User: The target is a chalcone isomerase domain-containing protein from Aquabacterium, and the sequence shown may be only one domain of it. The binder is a nanobody of 124 residues.
Target sequence: MNRSRLATAALVACLTFTANSALAVREVGAARFEDTHAVAGQNLVLNGAGMRVKMIIKVYAVALYLPRKEATTAGVLAQGGPKRIQIVMLRDVPADKLGESLVDGIKANTTESERGALQARIDELEKAMIALGEARKGAMIQLDYLPGTGTRITLSGRPVMRDVPGEDFYRALLKIWLGDKPADGDLRARMLGAD
Starting nanobody sequence: QVQLQESGGGLVQAGGSLRLSCAASEHISNIEVAGWFRQAPGKEREFVAAIELSGGSTYYADSVKGRFTISRDNAKRTQYLQMSSLKPEDTAVYYCAADVKERRGTAYRDKRYWGQGTQVTVSS

A model of the two together, with the target as the first chain:
């Protein structure tokens, strides 16, 4: 009687403790990023997260989610399957300025030939961002690659634009942060898994 | 090549005031944030103050709030640091900084320019 009661109580305590310990998040400034997300029916893992900072101004936090962890840009670009870039705004930013930064990052990290192939889709992105007005502090922007569909962009759960076909477009988006000319080298390293 | 030029540093007694100026070369375009940092001997460079060119929002390190004021004259391409109620622990080399969008071919990227520094010495 005493052994079975002690064993039952210990099991319940262990289950309670392990259930609470299973909820892990990565904190980046005021933003919280879960360890996993389901995208296109597949669980993605948090590859890395960091903060975009201008001087000392915290602009946004961003996390990269992949089917498998990758420590190099080449590895990320070569990995098939769904992907997520999740941005959490840490201050208000006019959406046209955010869109300009995305377009600038694409242009800095692509060849003239690649930009020629992407130009119509880049123009659509910029137009959609202008139409949004403002990205408020706490807003969540998600850039998803959905195999067979393309790129889906949402702002706080609402579509920013229609889905953009072609994995080449999503690779160009990834290079904004992971390319050879990133806006923030520390952020690039953190998204690739550095601490 | 001097892209940012500080002036106004010097020796001052505790409780005194100084005004630092930093002029940006006309060859620097698209400044988004202007700021001041300082470095005391044996310490790492630390943030002092910043101002956003769009909207004019200001930011200060806790150690200088209420004593220092950053401002900018955009027409003169000049930022200022008005320092009041100076203390010996404010003794440092003061650097101005500018975060810009720098043109690279058909695109822009972020870049920070630094001044050469100006010495501020506060005697007790």
What does the site look like?

Model: Numbering runs sequentially along each chain. The nanobody sits on a target strand and loop with a mixed surface: Arg52 and Lys54 are basic, while Met55, Ile56 and Ile57 are greasy. Beside it lies a helix carrying the acids Glu100 and Asp104, then Lys107 and Ala108. Arg91 and a loop around Lys181 complete the site.

In the starting pose, the binder's Val33, Phe37, Phe47 and Tyr59 cover the greasy stretch. Its Glu32 pairs with target Lys54, Glu52 with Arg91, Asp110 with Arg52, and Lys101 with Glu100 and Asp104. All of this is modelled: the structures come from a prediction model, and each verdict on binding reflects how that model rates the interface, not a laboratory measurement.

User: The first candidate combines two CDR3 substitutions, tyrosine 108 to arginine and arginine 112 to isoleucine. How does it compare with the starting sequence?

Model: The predicted effect is positive, so both substitutions are carried forward into a new parent sequence. Tyr108 made only slight contact with target Asp104; Arg108 forms salt bridges with Glu100 and Asp104. Arg112 had hydrogen-bonded to the backbone of Met55 and rested against it, whereas Ile112 touches it only lightly. A likely reason for the gain is the added positive charge facing two acids, though the pair was not separated.

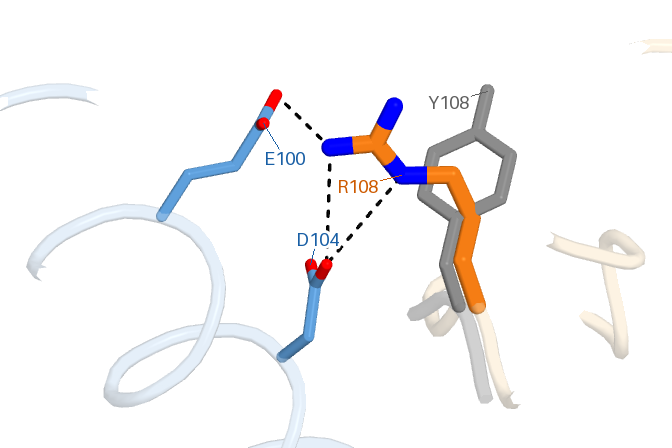
Tyrosine 108 to arginine, with the old side chain in gray, the new one in orange, and target Glu100 and Asp104 in blue. Throughout, dashed lines are the polar contacts of just the one model drawn; the text goes by what most predictions agree on, which may be fewer bonds.

User: Next come tyrosine 59 to methionine in CDR2 and alanine 97 to threonine at the start of CDR3. What happens to the parent sequence with those?

Model: Predicted affinity falls sharply, and the parent sequence stays as it was. The contacts give little explanation: Met59 still lies against target Ile56 and Ile57, as Tyr59 did, and residue 97 stays at the edge of Met55 either way. Losing the aromatic ring may matter, but nothing here separates that from the added threonine.

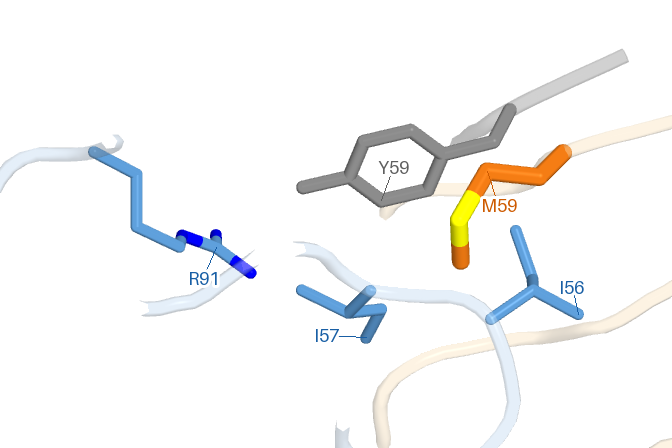
Tyrosine 59 to methionine, shown with target Ile56, Ile57 and Arg91.

User: And threonine 106 to phenylalanine together with aspartate 110 to threonine, both in CDR3?

Model: The modelled interface deteriorates badly, to the point that the model no longer places the binder with confidence. The parent sequence is kept. Before the change, Thr106 grazed target Lys107 and Arg115, while Asp110 held salt bridges with Arg52 and Lys54. Removing a negative charge that faces two basic residues is a plausible cause, but the bulky phenylalanine arrived at the same time and could be equally to blame.

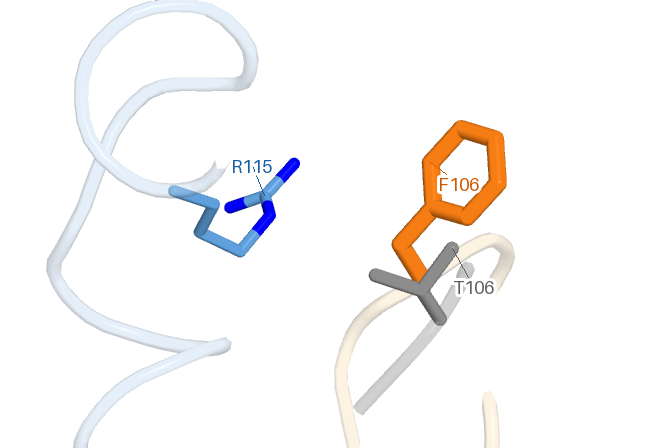
Threonine 106 to phenylalanine, laid onto the earlier design's pose, with target Arg115.

User: What about a smaller change at that position, threonine 106 to valine alone?

Model: Computed binding goes up, and valine 106 joins the parent sequence. Thr106 only grazed Lys107 and Arg115 on the target; Val106 settles against Lys107. The probable benefit is that a nonpolar side chain rests better along the carbon chain of that lysine. The gain comes even though Glu32 gives up a salt bridge with target Lys97.

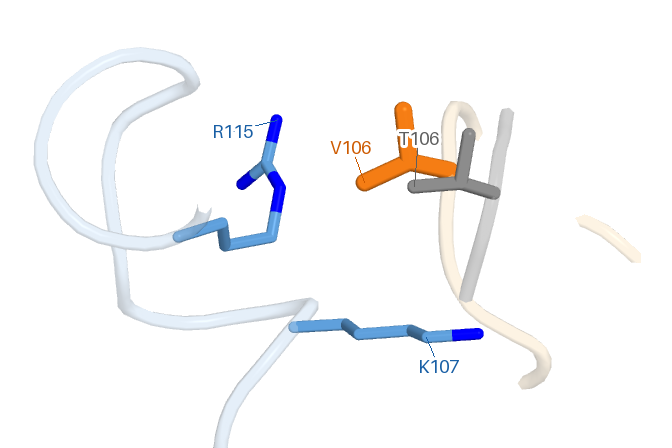
Threonine 106 to valine, shown with target Lys107 and Arg115.

User: Now lysine 101 to phenylalanine and arginine 109 to tyrosine, again both in CDR3. Do they help?

Model: No, the predicted effect is strongly negative, and neither is kept. Lys101 had a salt bridge with target Glu100, and Phe101 finds no lasting partner. Arg109 lay against Lys181 and hydrogen-bonded to the backbone of Pro182; Tyr109 keeps only the contact with Lys181. The loss of two positive charges beside an acidic helix may explain the drop, with the share of each substitution unknown.

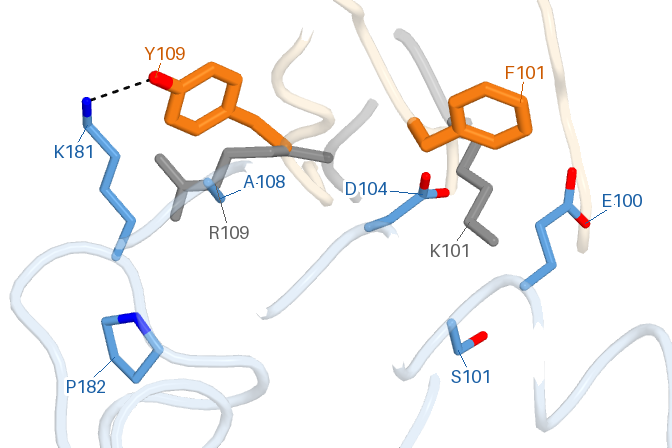
Lysine 101 to phenylalanine and arginine 109 to tyrosine, shown with target Glu100, Ser101, Asp104, Ala108, Lys181 and Pro182.

User: The next candidate pairs serine 54 to aspartate in CDR2 with aspartate 99 to leucine in CDR3. Which way does it go?

Model: The modelled interface improves, and both substitutions enter the parent sequence. That is surprising on paper, because Asp99 had a salt bridge with target Lys54 and a hydrogen bond to the backbone of Met55. Leu99 keeps only the packing against those two residues. Greasy contact with Met55 may be worth more here than the polar bonds.

Residue 54 of the binder has no steady contact before or after, but its share of the gain is untested. Arg109 also moves, leaving Lys181 to rest on Ala108 and hydrogen-bond to the backbone of Asp104.

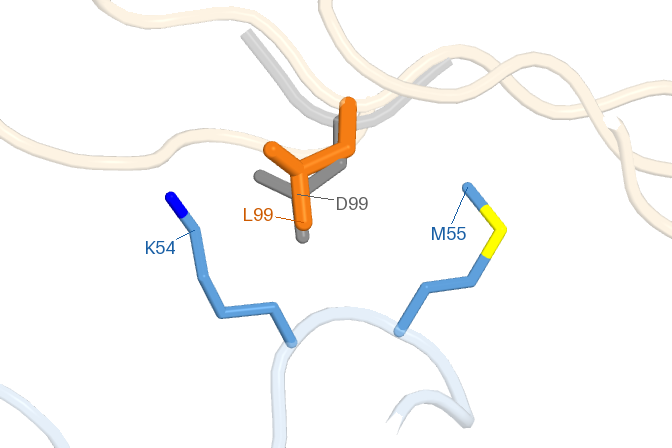
Aspartate 99 to leucine, shown with target Lys54 and Met55.

User: From that parent sequence, what do valine 33 to isoleucine in CDR1 and arginine 103 to tyrosine in CDR3 do?

Model: Predicted affinity barely moves, so the parent sequence is unchanged. Val33 sits on target Met55 and Ile57; Ile33 covers both and reaches Lys54 as well. Residue 103 has no steady contact in either form. Elsewhere, Arg109 returns to Lys181 while several CDR3 contacts with Asp104 disappear, so the wider reach of isoleucine may simply be offset.

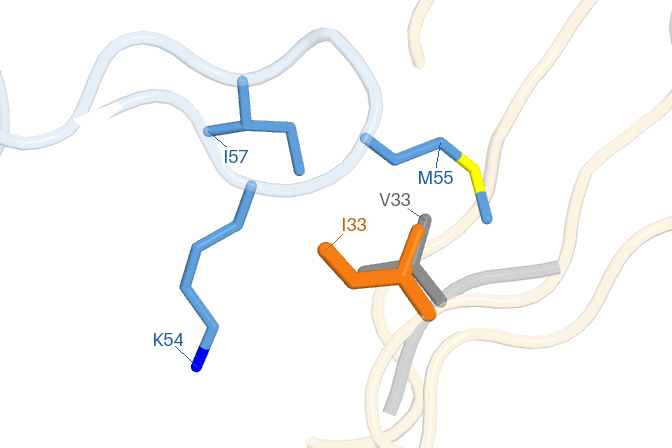
Valine 33 to isoleucine, shown with target Lys54, Met55 and Ile57.

User: Suppose valine 33 to isoleucine comes instead with valine 106 to glutamate.

Model: Computed binding is again about level, and the parent sequence stands. Ile33 makes the same broader contact with Lys54, Met55 and Ile57. Val106 had rested on target Lys107, whereas Glu106 forms a salt bridge with Arg115. An acid suits these basic surroundings, which may be why it stands in for valine without a visible penalty.

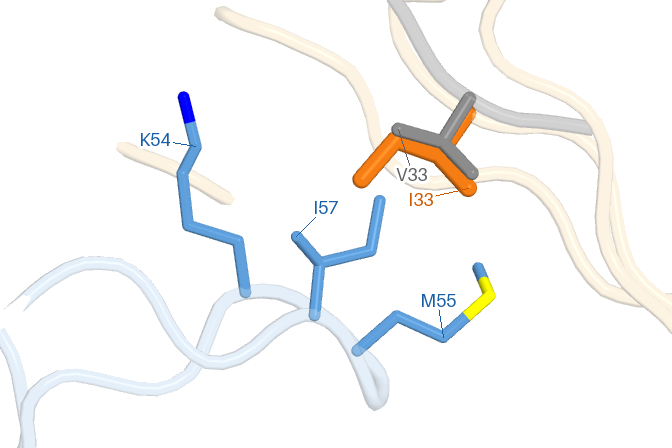
Valine 33 to isoleucine in the candidate that also carries glutamate 106, shown with target Lys54, Met55 and Ile57.

User: How does position 33 take a charge? The candidate has valine 33 to glutamate and glycine 35 to lysine, both in CDR1.

Model: The predicted effect is severely negative: confidence in the pose is lost, and the parent sequence remains. Val33 had covered Met55 and Ile57, and Gly35 sat just at the edge of Met55. The likely problem is that charged side chains are poorly suited to a greasy patch, although the two substitutions cannot be judged separately.

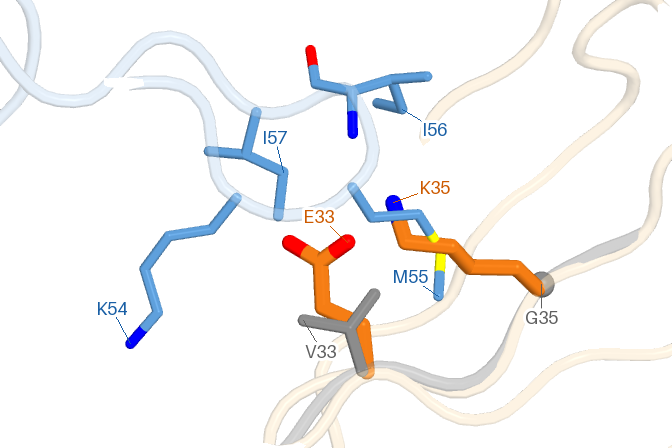
Valine 33 to glutamate and glycine 35 to lysine, laid onto the earlier design's pose, with target Lys54, Met55, Ile56 and Ile57.

User: And glutamate 52 to tryptophan in CDR2 with lysine 101 to histidine in CDR3?

Model: The modelled interface comes out roughly equal, so nothing is carried forward. Glu52 had a salt bridge with target Arg91 and touched Ile57. Trp52 gives up the charge pairing but spreads over Lys54, Ile57, Val59 and Arg91. Lys101 had been close to Lys54, a like charge, while His101 hydrogen-bonds to Asp104. Arg109 loses its contacts with Asp104, Ala108 and Lys181, so gains and losses may cancel.

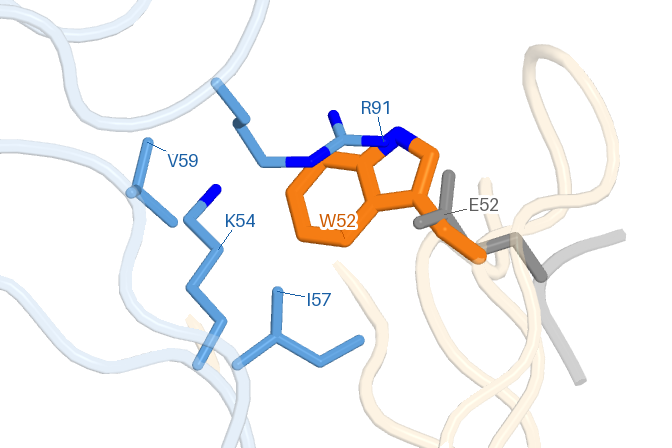
Glutamate 52 to tryptophan, shown with target Lys54, Ile57, Val59 and Arg91.

User: Does lysine 111 to threonine, a single substitution in CDR3, change anything?

Model: Very little: predicted affinity holds steady and the parent sequence is retained. Neither Lys111 nor Thr111 has a steady target contact, which fits the flat result. Nearby Arg109 does swap its contacts with Asp104 and Ala108 for packing on Lys181, with no clear effect on the prediction.

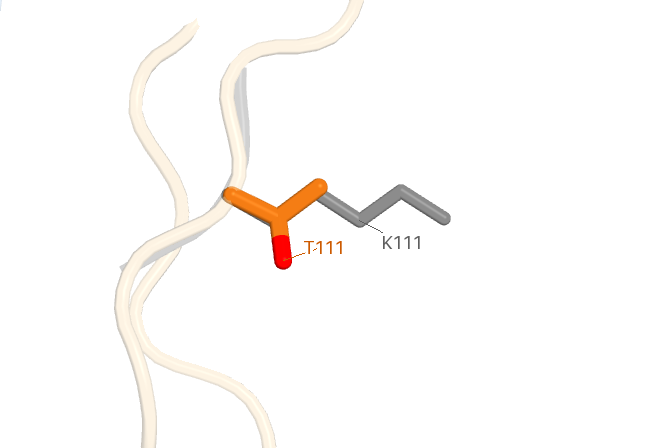
Lysine 111 to threonine, with no target residue close enough to be drawn.

User: What if valine 33 to isoleucine is made alone?

Model: Computed binding is essentially unchanged, and valine stays in the parent sequence. Ile33 again adds Lys54 to the contacts with Met55 and Ile57, while Arg109 trades Asp104 and Ala108 for Lys181. Valine probably fills this greasy spot well enough already that one more carbon adds little.

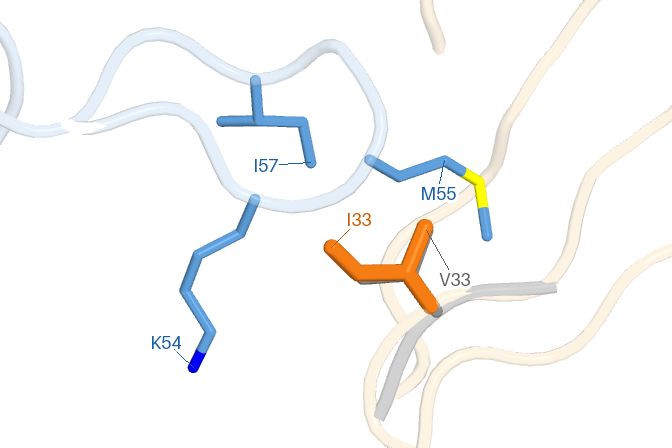
Valine 33 to isoleucine as a single substitution, shown with target Lys54, Met55 and Ile57.

User: Then alanine 107 to lysine, in the middle of CDR3?

Model: Predicted affinity falls, and the substitution is dropped. Ala107 nestled against target Asp104, Lys107 and Ala108; the binder's new lysine only brushes Lys181. Val106 loses its contact with target Lys107, and Arg108 loses its salt bridge with Glu100. New hydrogen bonds from Tyr59 to Arg91 and from Asp110 to Ala183 do not make up for this. A long, positive side chain is probably a poor fit where a small one sat beside a target lysine.

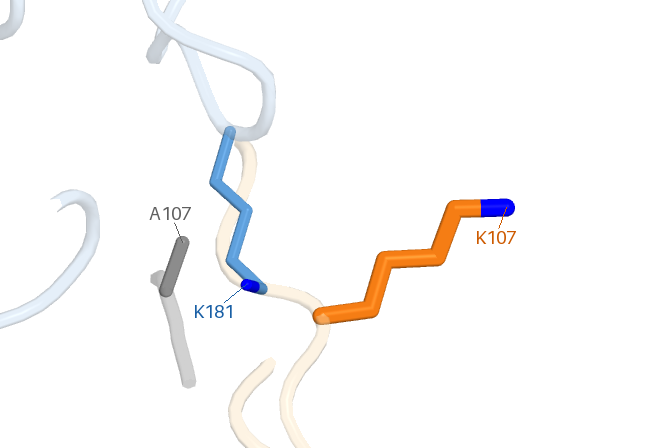
Alanine 107 to lysine, with the old binder laid onto the new pose and target Lys181 drawn.

User: How about glutamate 32 to tryptophan in CDR1 with leucine 99 to methionine in CDR3?

Model: Computed binding goes down steeply, and the parent sequence is untouched. Glu32 had a salt bridge with target Lys54, which Trp32 replaces with packing alone. Met99 keeps the contacts of Leu99 with Lys54 and Met55. The whole pose shifts, and Val106 and Ala107 lose contacts on the helix. Loss of the charge pairing is a reasonable suspect, but the methionine is not cleared.

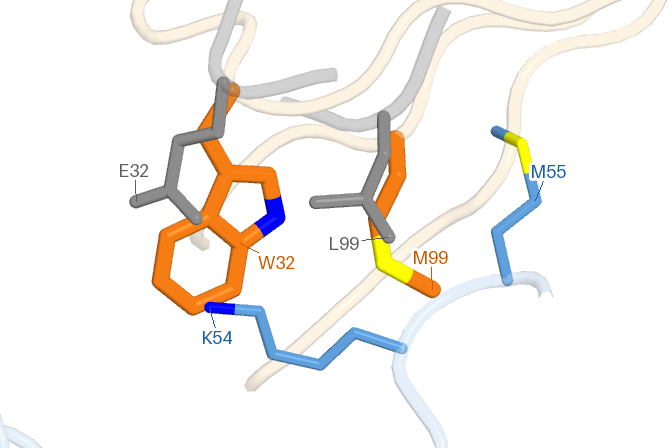
Glutamate 32 to tryptophan and leucine 99 to methionine, shown with target Lys54 and Met55.

User: And asparagine 30 to histidine in CDR1?

Model: The predicted effect is close to nil, so asparagine stays. Residue 30 has no steady contact with the target in either form, in keeping with the result. Arg109 loses its hydrogen bond to the backbone of Asp104, apparently at little cost.

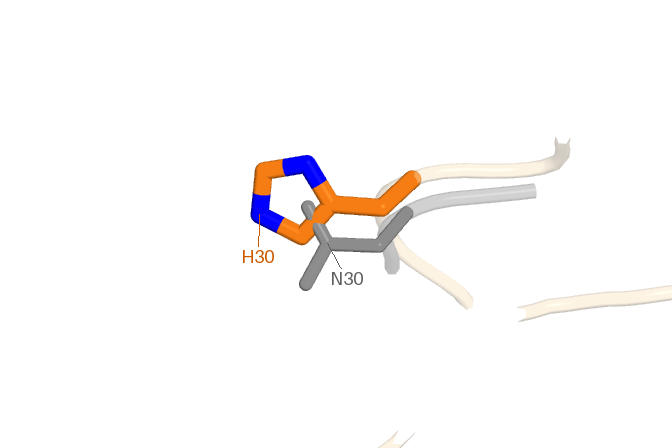
Asparagine 30 to histidine, with no target residue close enough to be drawn.

User: Which sequence is the best overall, and what does this target want from a binder?

Model: The best is the parent sequence set by the serine 54 to aspartate and aspartate 99 to leucine candidate. It also carries valine 106, arginine 108 and isoleucine 112, and its computed binding is far above that of the start, with a confident predicted pose.
Final nanobody sequence: QVQLQESGGGLVQAGGSLRLSCAASEHISNIEVAGWFRQAPGKEREFVAAIELDGGSTYYADSVKGRFTISRDNAKRTQYLQMSSLKPEDTAVYYCAALVKERRGVARRDKIYWGQGTQVTVSS

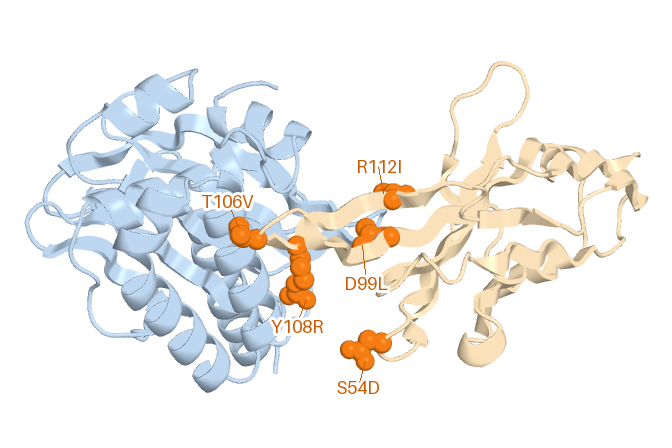
The whole final complex, with the target in pale blue, the binder in pale orange, and the side chains that differ from the start as orange spheres.

The predictions favor a greasy core over Met55, Ile56 and Ile57. Valine or isoleucine serves equally at 33, and leucine at 99 came with a gain, though alongside aspartate 54. Phe37 and Phe47 also sit in this core but were never varied. Tyr59 looks worth keeping, with the doubt that its replacement was tested only alongside threonine 97.

Around that core, charge should oppose charge. Acids at 32 and 110 face Lys54 and Arg52, and arginine at 108 faces Glu100 and Asp104; each was changed only in company, so these lessons are tentative. Position 52 is flexible: glutamate paired with Arg91 and a broad tryptophan came out level, the latter alongside histidine 101.

Against the helix, the predictions favor a small alanine at 107 and valine at 106, where glutamate also seems tolerated. Arg109 shifts its contacts freely, yet tyrosine there, joined with phenylalanine 101, went with a large drop. What to avoid is charge in the greasy core, lysine at 107 and, more tentatively, phenylalanine at 106. Positions 30 and 111, which lack steady contacts, offer little to gain from the substitutions seen here.